# Mutating an antibody against a RelE/ParE family toxin

The target is a type II toxin-antitoxin system RelE/ParE family toxin from Actinomycetes: MSDAWTWHFNPDFDHVAAGLPLEVVSEVERLAEQLAVLGDTAAAAGRGSSHGDGLRTLDIFGGRGFFVYIAMDRMRMIFIVRVVWPH

The starting binder is an antibody Fv: VH: QVQLVQSGAEVKKPGASVKVSCKASGYTFTYYTINWMRQAPGQGLEWMGWIIPRFGAAKYADKFQGRVTFTLDTSISTAYMELSRLRSDDTAVYYCAREEETYDGALAYWGQGTLVTVSS VL: DVVMTQSPLSLPVTLGQPASISCRSSQSLVSKGGFNRLHWYLQKPGQSPQLLIYKGSFRASGVPDRFSGSGSGTDFTLKISRVEAEDVGVYYCMQSLQLPRTFGQGTKLEIK

Here is the predicted structure of the unmutated complex.
């Protein structure tokens, strides 16, 4: 019986992360792995979105950017849906 | 000037527990994972697990599940590894190590190691 | 678990000559973002391991440029263009794509 969570770019890498600096993509992957380790507490790790729709936000590089994710408990999946790098 | 300073060597009997400390300095403790490895005499490196100080969550390699616990004291920037029900094949040098941003899990900074000897 | 296999396990080298160490993984180490999650460490006698190469080919801070890494996917190579006495020790590869993190068996480099 596996309780392992996974993480994914949603809909895919190209839509979410294409064109970002490699260091930004690396940092997103690092934190996404940590969210998958958190599992059913991953939603609590980030801040809530303005919509209250289950979207959560984590800062990268001390607030120089951030990413938006959703933790899908039933599927045991973390979806990275947007990365914001204002540079 | 990132440093990880570990507690001193320990000698234990089979069935006992050991708790190794890893004091971090030179960086924001909550930003990075602390990984624990061990190395038996004359043997290679073995990953035991990690703890995420930001969230207080830990993951253990299956081999150690049920015998190892990672904890933190963030007020003194210190991580702990406790291994219970020791047996002679737990004799090893135990290391803590920190990853670096953008290195994708590479362990850039290592403690000096803590020898734990388990003998009857 | 991802199995990491190094060769050779013992590597005697003449000072000033090149050295090459192979690391093979049981599955691809390419991340979703396209990075090789494979790293190389040197453990000098009596010391903690130190990071040499991260992400397959990038030198860590302070590592001399005679060290280089190459490869992708499942096959990776560490090269030393000219071995110096200070390069003696055991070299390990490690993968960080999956948990548990896993190391190769180590390659002991010695001066003959």
């Amino acid at each position: 019986m596996s309780d392992a969570w996974t993480w994914h770019f949603n809909p895919d890498f190209d839509h979410v992360a294409a064109g970002l600096p490699l260091e930004v993509v690396s940092e997103v992957e690092r934190l996404a792995e940590q969210l998958a380790v958190l599992g059913d507490t991953a939603a609590a790790a980030g801040r809530g979105s303005s919509h209250g729709d289950g979207l959560r936000t984590l800062d990268i590089f001390g607030g120089r950017g951030f990413f938006v994710y959703i933790a899908m408990d039933r599927m045991r999946m973390i979806f990275i849906v947007r990365v914001v790098w204002p540079h | 000037q990132v440093q990880l300073v570990q507690s001193g060597a320990e000698v234990k009997k089979p069935g006992a527990s050991v708790k190794v400390s890893c004091k971090a300095s030179g960086y924001t403790f909550t930003y990075y994972t602390i990984n624990w490895m061990r190395q038996a005499p004359g043997q290679g490196l073995e990953w035991m697990g990690w703890i995420i100080p930001r969230f207080g969550a830990a993951k253990y390699a299956d081999k150690f599940q049920g015998r190892v616990t990672f904890t933190l004291d963030t007020s003194i920037s210190t991580a702990y590894m406790e291994l219970s029900r020791l047996r002679s094949d737990d004799t090893a040098v135990y290391y803590c190590a920190r990853e670096e941003e953008t290195y994708d899990g590479a362990l850039a900074y290592w403690g000096q190691g803590t020898l734990v000897t388990v003998s009857s | 678990d991802v199995v990491m296999t190094q060769s050779p396990l013992s590597l005697p080298v003449t000072l000033g000559q090149p050295a090459s160490i192979s690391c093979r993984s049981s599955q691809s180490l390419v991340s979703k973002g396209g990075f090789n999650r494979l790293h190389w460490y040197l453990q000098k006698p009596g010391q903690s391991p130190q990071l040499l190469i991260y992400k397959g080919s990038f030198r860590a801070s302070g590592v001399p440029d005679r060290f280089s890494g190459s490869g992708s996917g499942t096959d990776f190579t560490l090269k030393i263009s000219r071995v110096e006495a200070e390069d003696v020790g055991v070299y390990y590869c490690m993968q960080s794509l999956q948990l548990p993190r896993t190391f190769g068996q180590g390659t002991k480099l010695e001066i003959k």

The site centers on a target helix bearing acidic Glu23, Glu27, Glu29 and Glu33, basic Arg30, and hydrophobic Val37 and Leu38. A strand at Trp7 to Phe9 and the loop residue Phe61 flank it.

All binding outcomes here are predictions drawn from computed structures of the complex, not measurements. Numbering runs sequentially along each chain, and each mutant is compared with the parent, the best design so far.

## Heavy Lys59→Glu

Heavy Lys59 only grazes target Val37. What does reversing its charge do?

Result: The mutant is predicted to bind worse and is dropped. Glutamate grazes the same valine, so the contacts do not explain the loss.

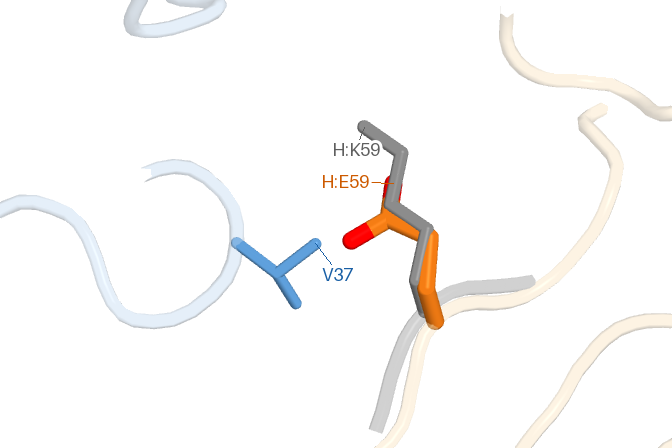
Heavy Lys59→Glu, with the old side chain gray, the new one orange and target Val37 blue. Each close-up shows one of several predicted models, with close polar atoms joined by dashes; only those that persist from model to model count as bonds in the text.

## Heavy Ala57→Leu and light Phe35→Tyr

Heavy Ala57 brushes target Leu38, while light Phe35 lies against target Leu22, Val25, Ser26 and Glu29. What happens when both grow?

Result: The modelled interface deteriorates sharply, and the parent stays. No reliable pose emerges; either larger side chain might crowd the helix.

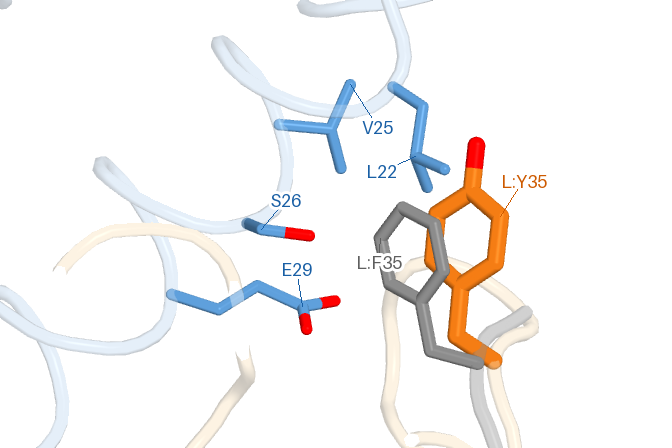
Light Phe35→Tyr with target Leu22, Val25, Ser26 and Glu29.

## Heavy Tyr32→Ala and light Lys32→Gln

Heavy Tyr32 skims target Arg30, and light Lys32 rests along target Trp7, His8 and Phe9. How do alanine and glutamine compare?

Result: Predicted binding is about the same, so the parent stays. Glutamine keeps the Trp7 and Phe9 contacts and hydrogen-bonds to the Trp7 backbone, suggesting that positive charge is dispensable here.

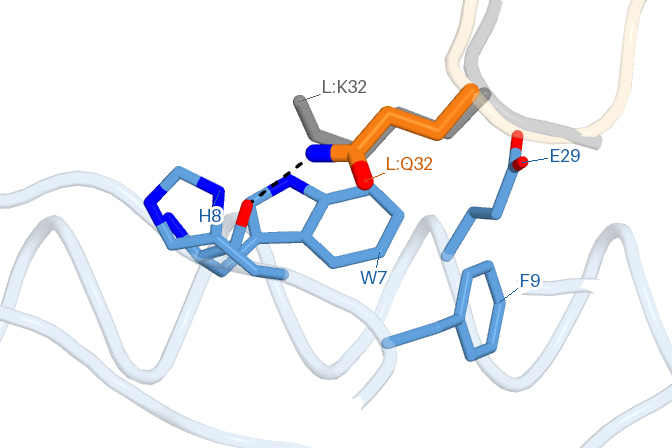
Light Lys32→Gln with target Trp7, His8, Phe9 and Glu29.

## Heavy Ile52→Gln and light Gly33→His

Heavy Ile52 contacts target Gln34 and Val37, and the light Gly33 backbone hydrogen-bonds to target Glu29. How do polar side chains fare?

Result: This mutant is far less likely to bind, by the model, and is discarded. Its placement is uncertain, but lost hydrophobic contact or crowding by histidine could be responsible.

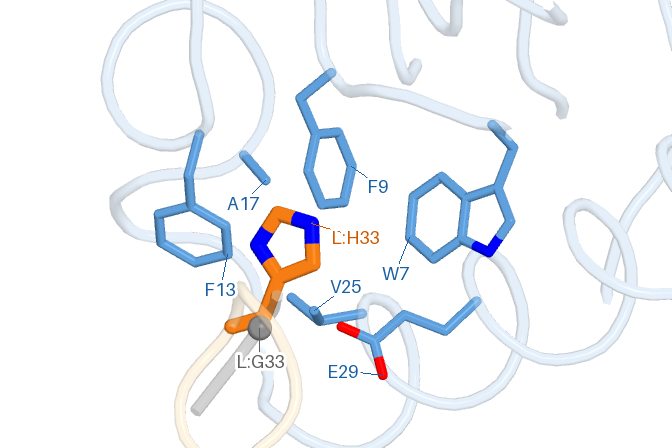
Light Gly33→His laid onto the parent's pose, near target Phe9, Phe13, Val25 and Glu29.

## Light Gly34→Arg and light Phe58→Tyr

Light Gly34 scarcely reaches target Glu29, and light Phe58 has no consistent partner. What follows from arginine and tyrosine?

Result: The pair is predicted to improve binding and is carried forward. Arginine lies against target Phe13 and forms a salt bridge with Asp14, while tyrosine finds no steady partner. Arginine seems the likelier contributor, though neither is tested alone.

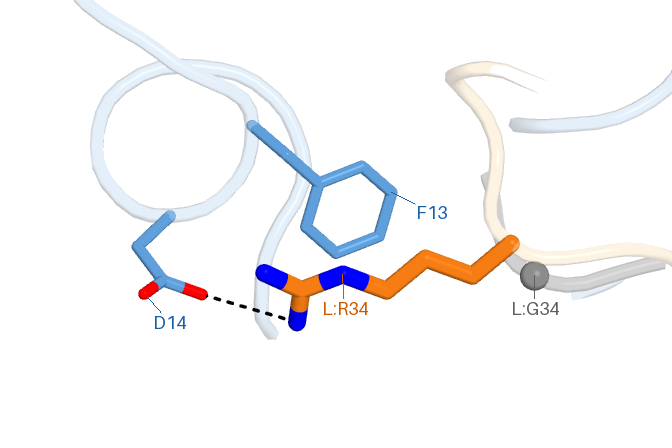
Light Gly34→Arg with target Phe13 and Asp14.

## Heavy Asp104→Gly

Heavy Asp104, in CDR-H3, hydrogen-bonds to target Ser26 and sits near Glu29. What does removing its side chain do?

Result: The mutant outperforms the parent in silico and replaces it. Glycine makes no lasting target contact, so relief from repulsion between the two acids probably outweighs the lost hydrogen bond.

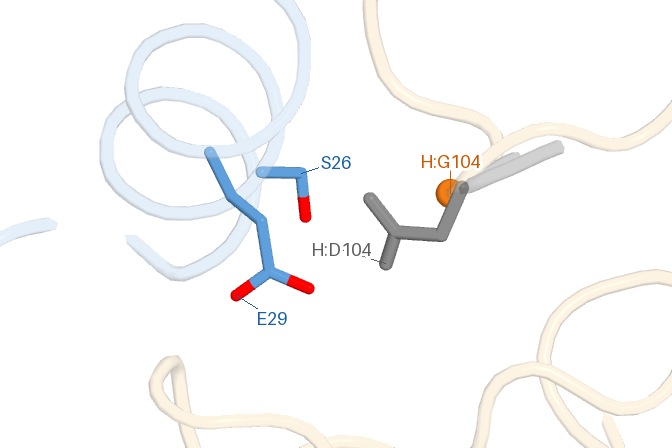
Heavy Asp104→Gly with target Ser26 and Glu29.

## Heavy Ile52→Gln and heavy Lys59→Leu

Heavy Ile52 covers target Gln34 and Val37, and heavy Lys59 just reaches that valine. What if their polar and hydrophobic characters trade places?

Result: The modelled interface deteriorates, and neither mutation is kept. Leucine settles against Val37, but glutamine retains only Gln34. The new contact may not compensate for losing isoleucine's fit.

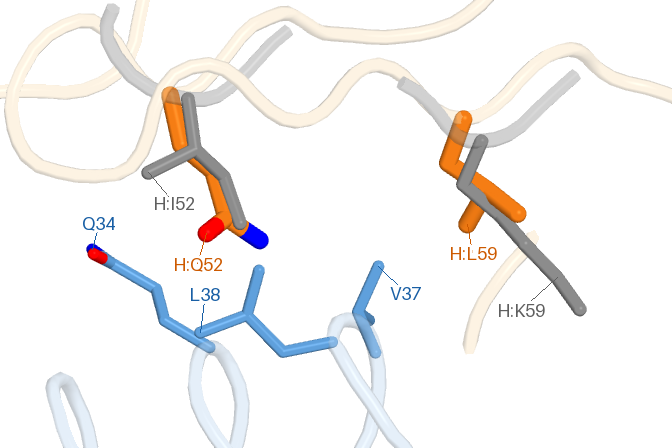
Heavy Ile52→Gln and Lys59→Leu with target Gln34, Val37 and Leu38.

## Heavy Arg54→Pro and heavy Thr102→Asn

Heavy Arg54 brushes target Leu58, while heavy Thr102 meets target Glu23 and Phe61. How do proline and asparagine perform?

Result: They are predicted to impair binding severely, so the parent stands. The complex cannot be placed reliably; proline may distort CDR-H2, or asparagine may suit Phe61 poorly.

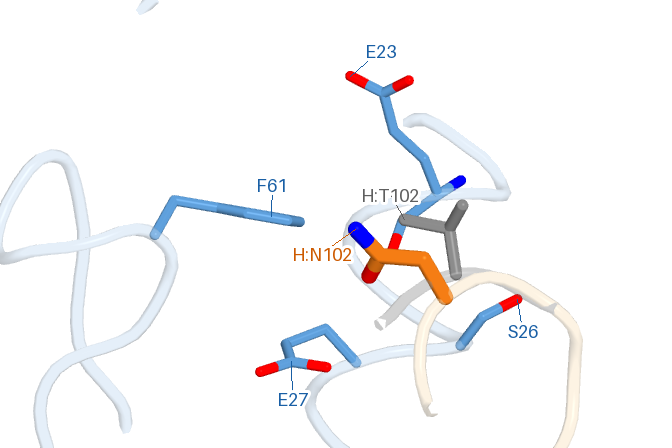
Heavy Thr102→Asn laid onto the parent's pose, with target Glu23, Ser26, Glu27 and Phe61.

## Light Gly33→Ile

Light Gly33, in CDR-L1, reaches target Glu29 through a backbone hydrogen bond. What does a branched hydrocarbon do here?

Result: The mutant underperforms in silico and is set aside. Isoleucine touches target Phe9, Phe13, Val25, Ser26 and Glu29, but the backbone bond disappears and light Phe35 loses target Ser26. The bulk probably shifts the loop.

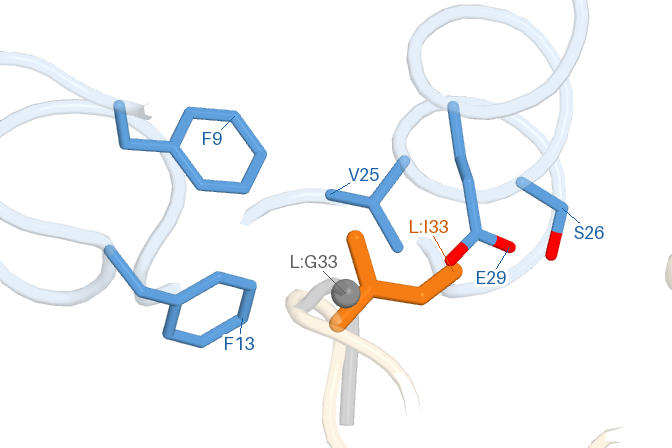
Light Gly33→Ile with target Phe9, Phe13, Val25, Ser26 and Glu29.

## Heavy Phe55→His and heavy Glu99→Gln

Heavy Phe55 sits against target Leu38 and Ala45, and in this parent heavy Glu99 only skims target Arg30. What do histidine and glutamine change?

Result: Binding becomes far less likely, by the model, and both are rejected. No dependable pose is available, but a polar ring may suit the hydrophobic patch poorly, and glutamine gives up charge attraction to Arg30.

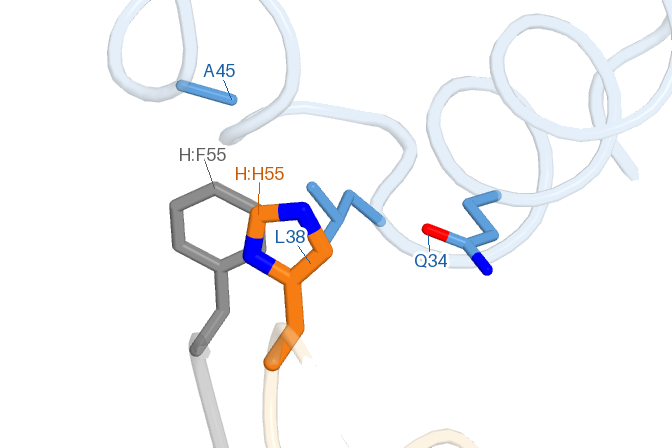
Heavy Phe55→His with target Gln34, Leu38 and Ala45.

## Light Ser31→Lys

Light Ser31 hydrogen-bonds to target Glu29. What happens with a positive side chain facing that acid?

Result: The mutant is predicted to bind far worse and is dropped. Its pose is unresolved; lysine may be too long for the space, despite its complementary charge.

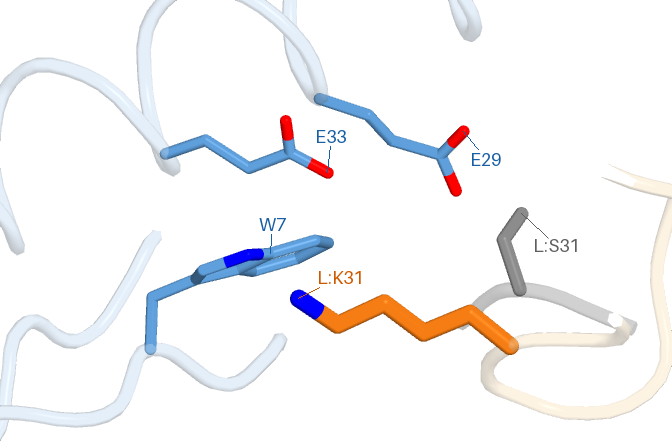
Light Ser31→Lys with target Trp7, Glu29 and Glu33.

## Heavy Ala57→Arg and light Arg37→Ile

Heavy Ala57 grazes target Leu38, and light Arg37 forms salt bridges with target Glu29 and Glu33. How does adding one arginine while removing another balance out?

Result: The pair is predicted to impair binding and is not kept. Heavy Arg57 hydrogen-bonds to target Thr41 and the Leu38 backbone, but light Ile37 loses the salt bridges, plausibly the greater effect.

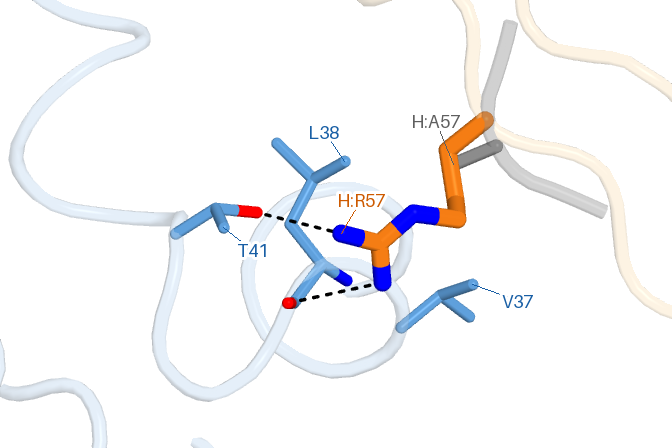
Heavy Ala57→Arg with target Val37, Leu38 and Thr41.

## Heavy Glu101→Asp and heavy Thr102→Ile

Heavy Glu101 touches target Phe61 and the like-charged Glu27, while heavy Thr102 contacts target Glu23 and Phe61. What comes of a shorter acid with a more hydrophobic neighbor?

Result: The modelled interface improves, making this the new parent. Aspartate contacts target Arg30 and Phe61 but remains near Glu27, and isoleucine keeps threonine's partners. Less direct contact between acids or a better match to Phe61 could explain the gain.

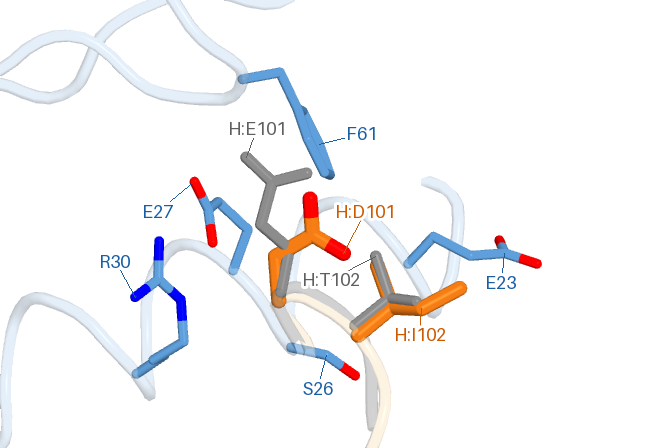
Heavy Glu101→Asp and Thr102→Ile with target Glu23, Glu27, Arg30 and Phe61.

## Heavy Ile102→Pro and light Arg37→His

Heavy Ile102 rests against target Glu23 and Phe61, and light Arg37 pairs with target Glu29 and Glu33. How do ring-shaped replacements fare?

Result: By the model, the mutant is less likely to bind, so the parent remains. Proline keeps isoleucine's partners, whereas histidine offers only a hydrogen bond to Glu29. Lost salt bridges or a stiffened CDR-H3 may be the cause.

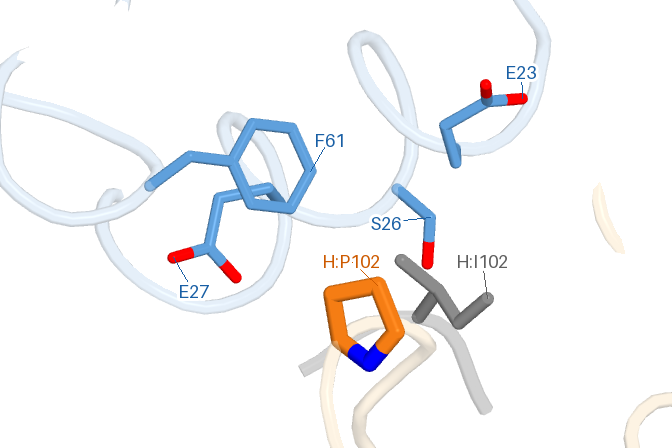
Heavy Ile102→Pro with target Glu23, Ser26, Glu27 and Phe61.

## Heavy Asp101→Tyr and light Arg37→Leu

Heavy Asp101 contacts target Arg30 and Phe61 near Glu27, while light Arg37 bridges target Glu29 and Glu33. What if both binder charges go?

Result: The mutant underperforms in silico and is left behind. Tyrosine spreads across Glu27, Arg30 and Phe61, but leucine hardly reaches Glu29. Missing salt bridges are again a likely cost, though that mutation is not isolated.

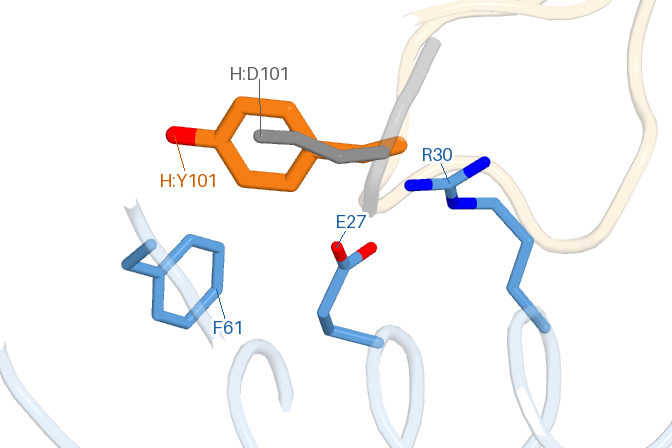
Heavy Asp101→Tyr with target Glu27, Arg30 and Phe61.

## Light Lys32→Tyr

Light Lys32 runs along target Trp7, His8 and Phe9, hydrogen-bonding to the Trp7 backbone. How does an aromatic residue fare on this aromatic strand?

Result: The modelled interface deteriorates greatly, and lysine stays. Tyrosine hydrogen-bonds to His8 but loses the Trp7 bond. Light Arg34, Arg37 and Lys55 also lose target Phe13, Glu33 and Ser26, respectively, suggesting that the ring displaces the light chain.

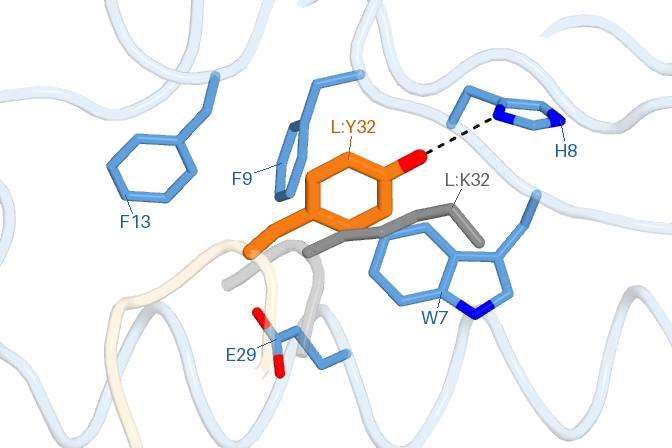
Light Lys32→Tyr with target Trp7, His8, Phe9, Phe13 and Glu29.

## Heavy Arg54→Met and heavy Glu100→Tyr

Heavy Arg54 faintly contacts target Leu31, Leu58 and Asp59, and heavy Glu100 brushes target Arg30. What do uncharged replacements do?

Result: They are predicted to impair binding greatly and are discarded. Neither holds a steady target contact, and losing such faint contacts does not explain so large a decline.

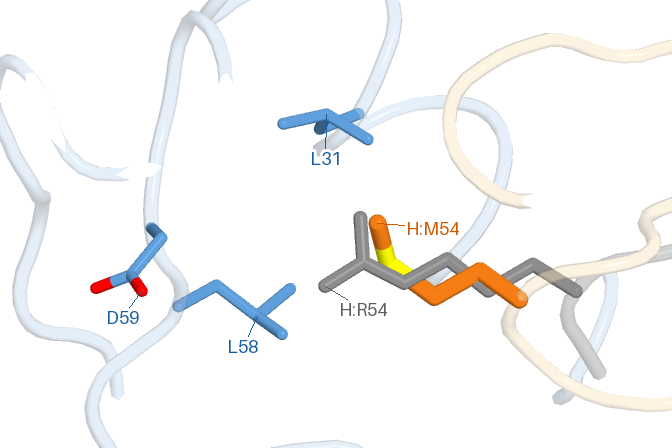
Heavy Arg54→Met with target Leu31, Leu58 and Asp59.

## Heavy Ile52→Tyr and light Arg101→His

Heavy Ile52 meets target Gln34 and Val37, while light Arg101 forms a salt bridge with target Glu33. What follows from aromatic rings at both positions?

Result: The mutant is predicted to bind much worse, and the parent is retained. With the pose uncertain, crowding by tyrosine and loss of the salt bridge are both possible causes.

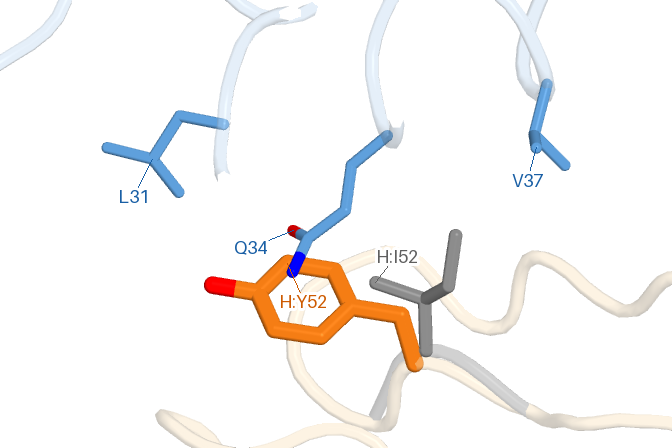
Heavy Ile52→Tyr laid onto the parent's pose, with target Leu31, Gln34 and Val37.

## What this target wants from a binder

The best design overall is: VH: QVQLVQSGAEVKKPGASVKVSCKASGYTFTYYTINWMRQAPGQGLEWMGWIIPRFGAAKYADKFQGRVTFTLDTSISTAYMELSRLRSDDTAVYYCAREEDIYGGALAYWGQGTLVTVSS VL: DVVMTQSPLSLPVTLGQPASISCRSSQSLVSKGRFNRLHWYLQKPGQSPQLLIYKGSYRASGVPDRFSGSGSGTDFTLKISRVEAEDVGVYYCMQSLQLPRTFGQGTKLEIK

It carries heavy Glu101→Asp, Thr102→Ile and Asp104→Gly with light Gly34→Arg and Phe58→Tyr, and is predicted to bind far better than the start.

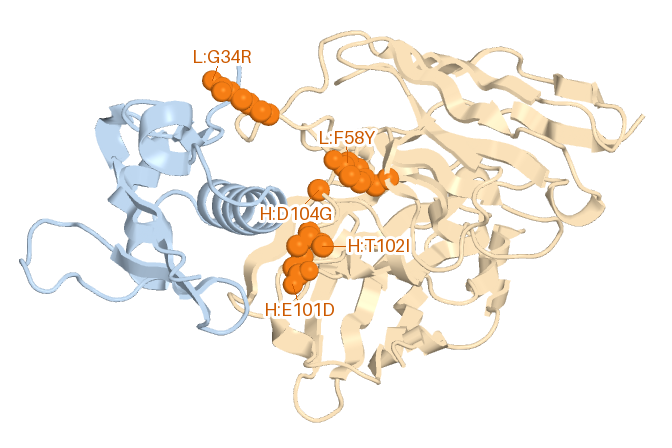
The final complex, with the target pale blue, the binder pale orange and side chains that differ from the start as orange spheres.

The predictions favor well-placed positive charges facing the target's acids: light Arg34 at Asp14, light Arg37 at Glu29 and Glu33, and light Arg101 at Glu33. Heavy Glu99 and Asp101 meet target Arg30, but near target Glu29, heavy position 104 does better as glycine than as aspartate.

They also favor hydrophobic side chains: heavy Trp50 and Ile52 against target Val37, heavy Phe55 against Leu38, heavy Ile102 against Phe61, and light Phe35 against Leu22. Many of these preferences rest on paired mutations or modelled contacts alone.

Single mutations give the clearest guidance in CDR-L1, where the predictions favor small residues at light Ser31 and Gly33 and a slender, flexible one at light position 32. They argue against adding bulk there, and against trading established salt bridges or backbone hydrogen bonds for extra contact.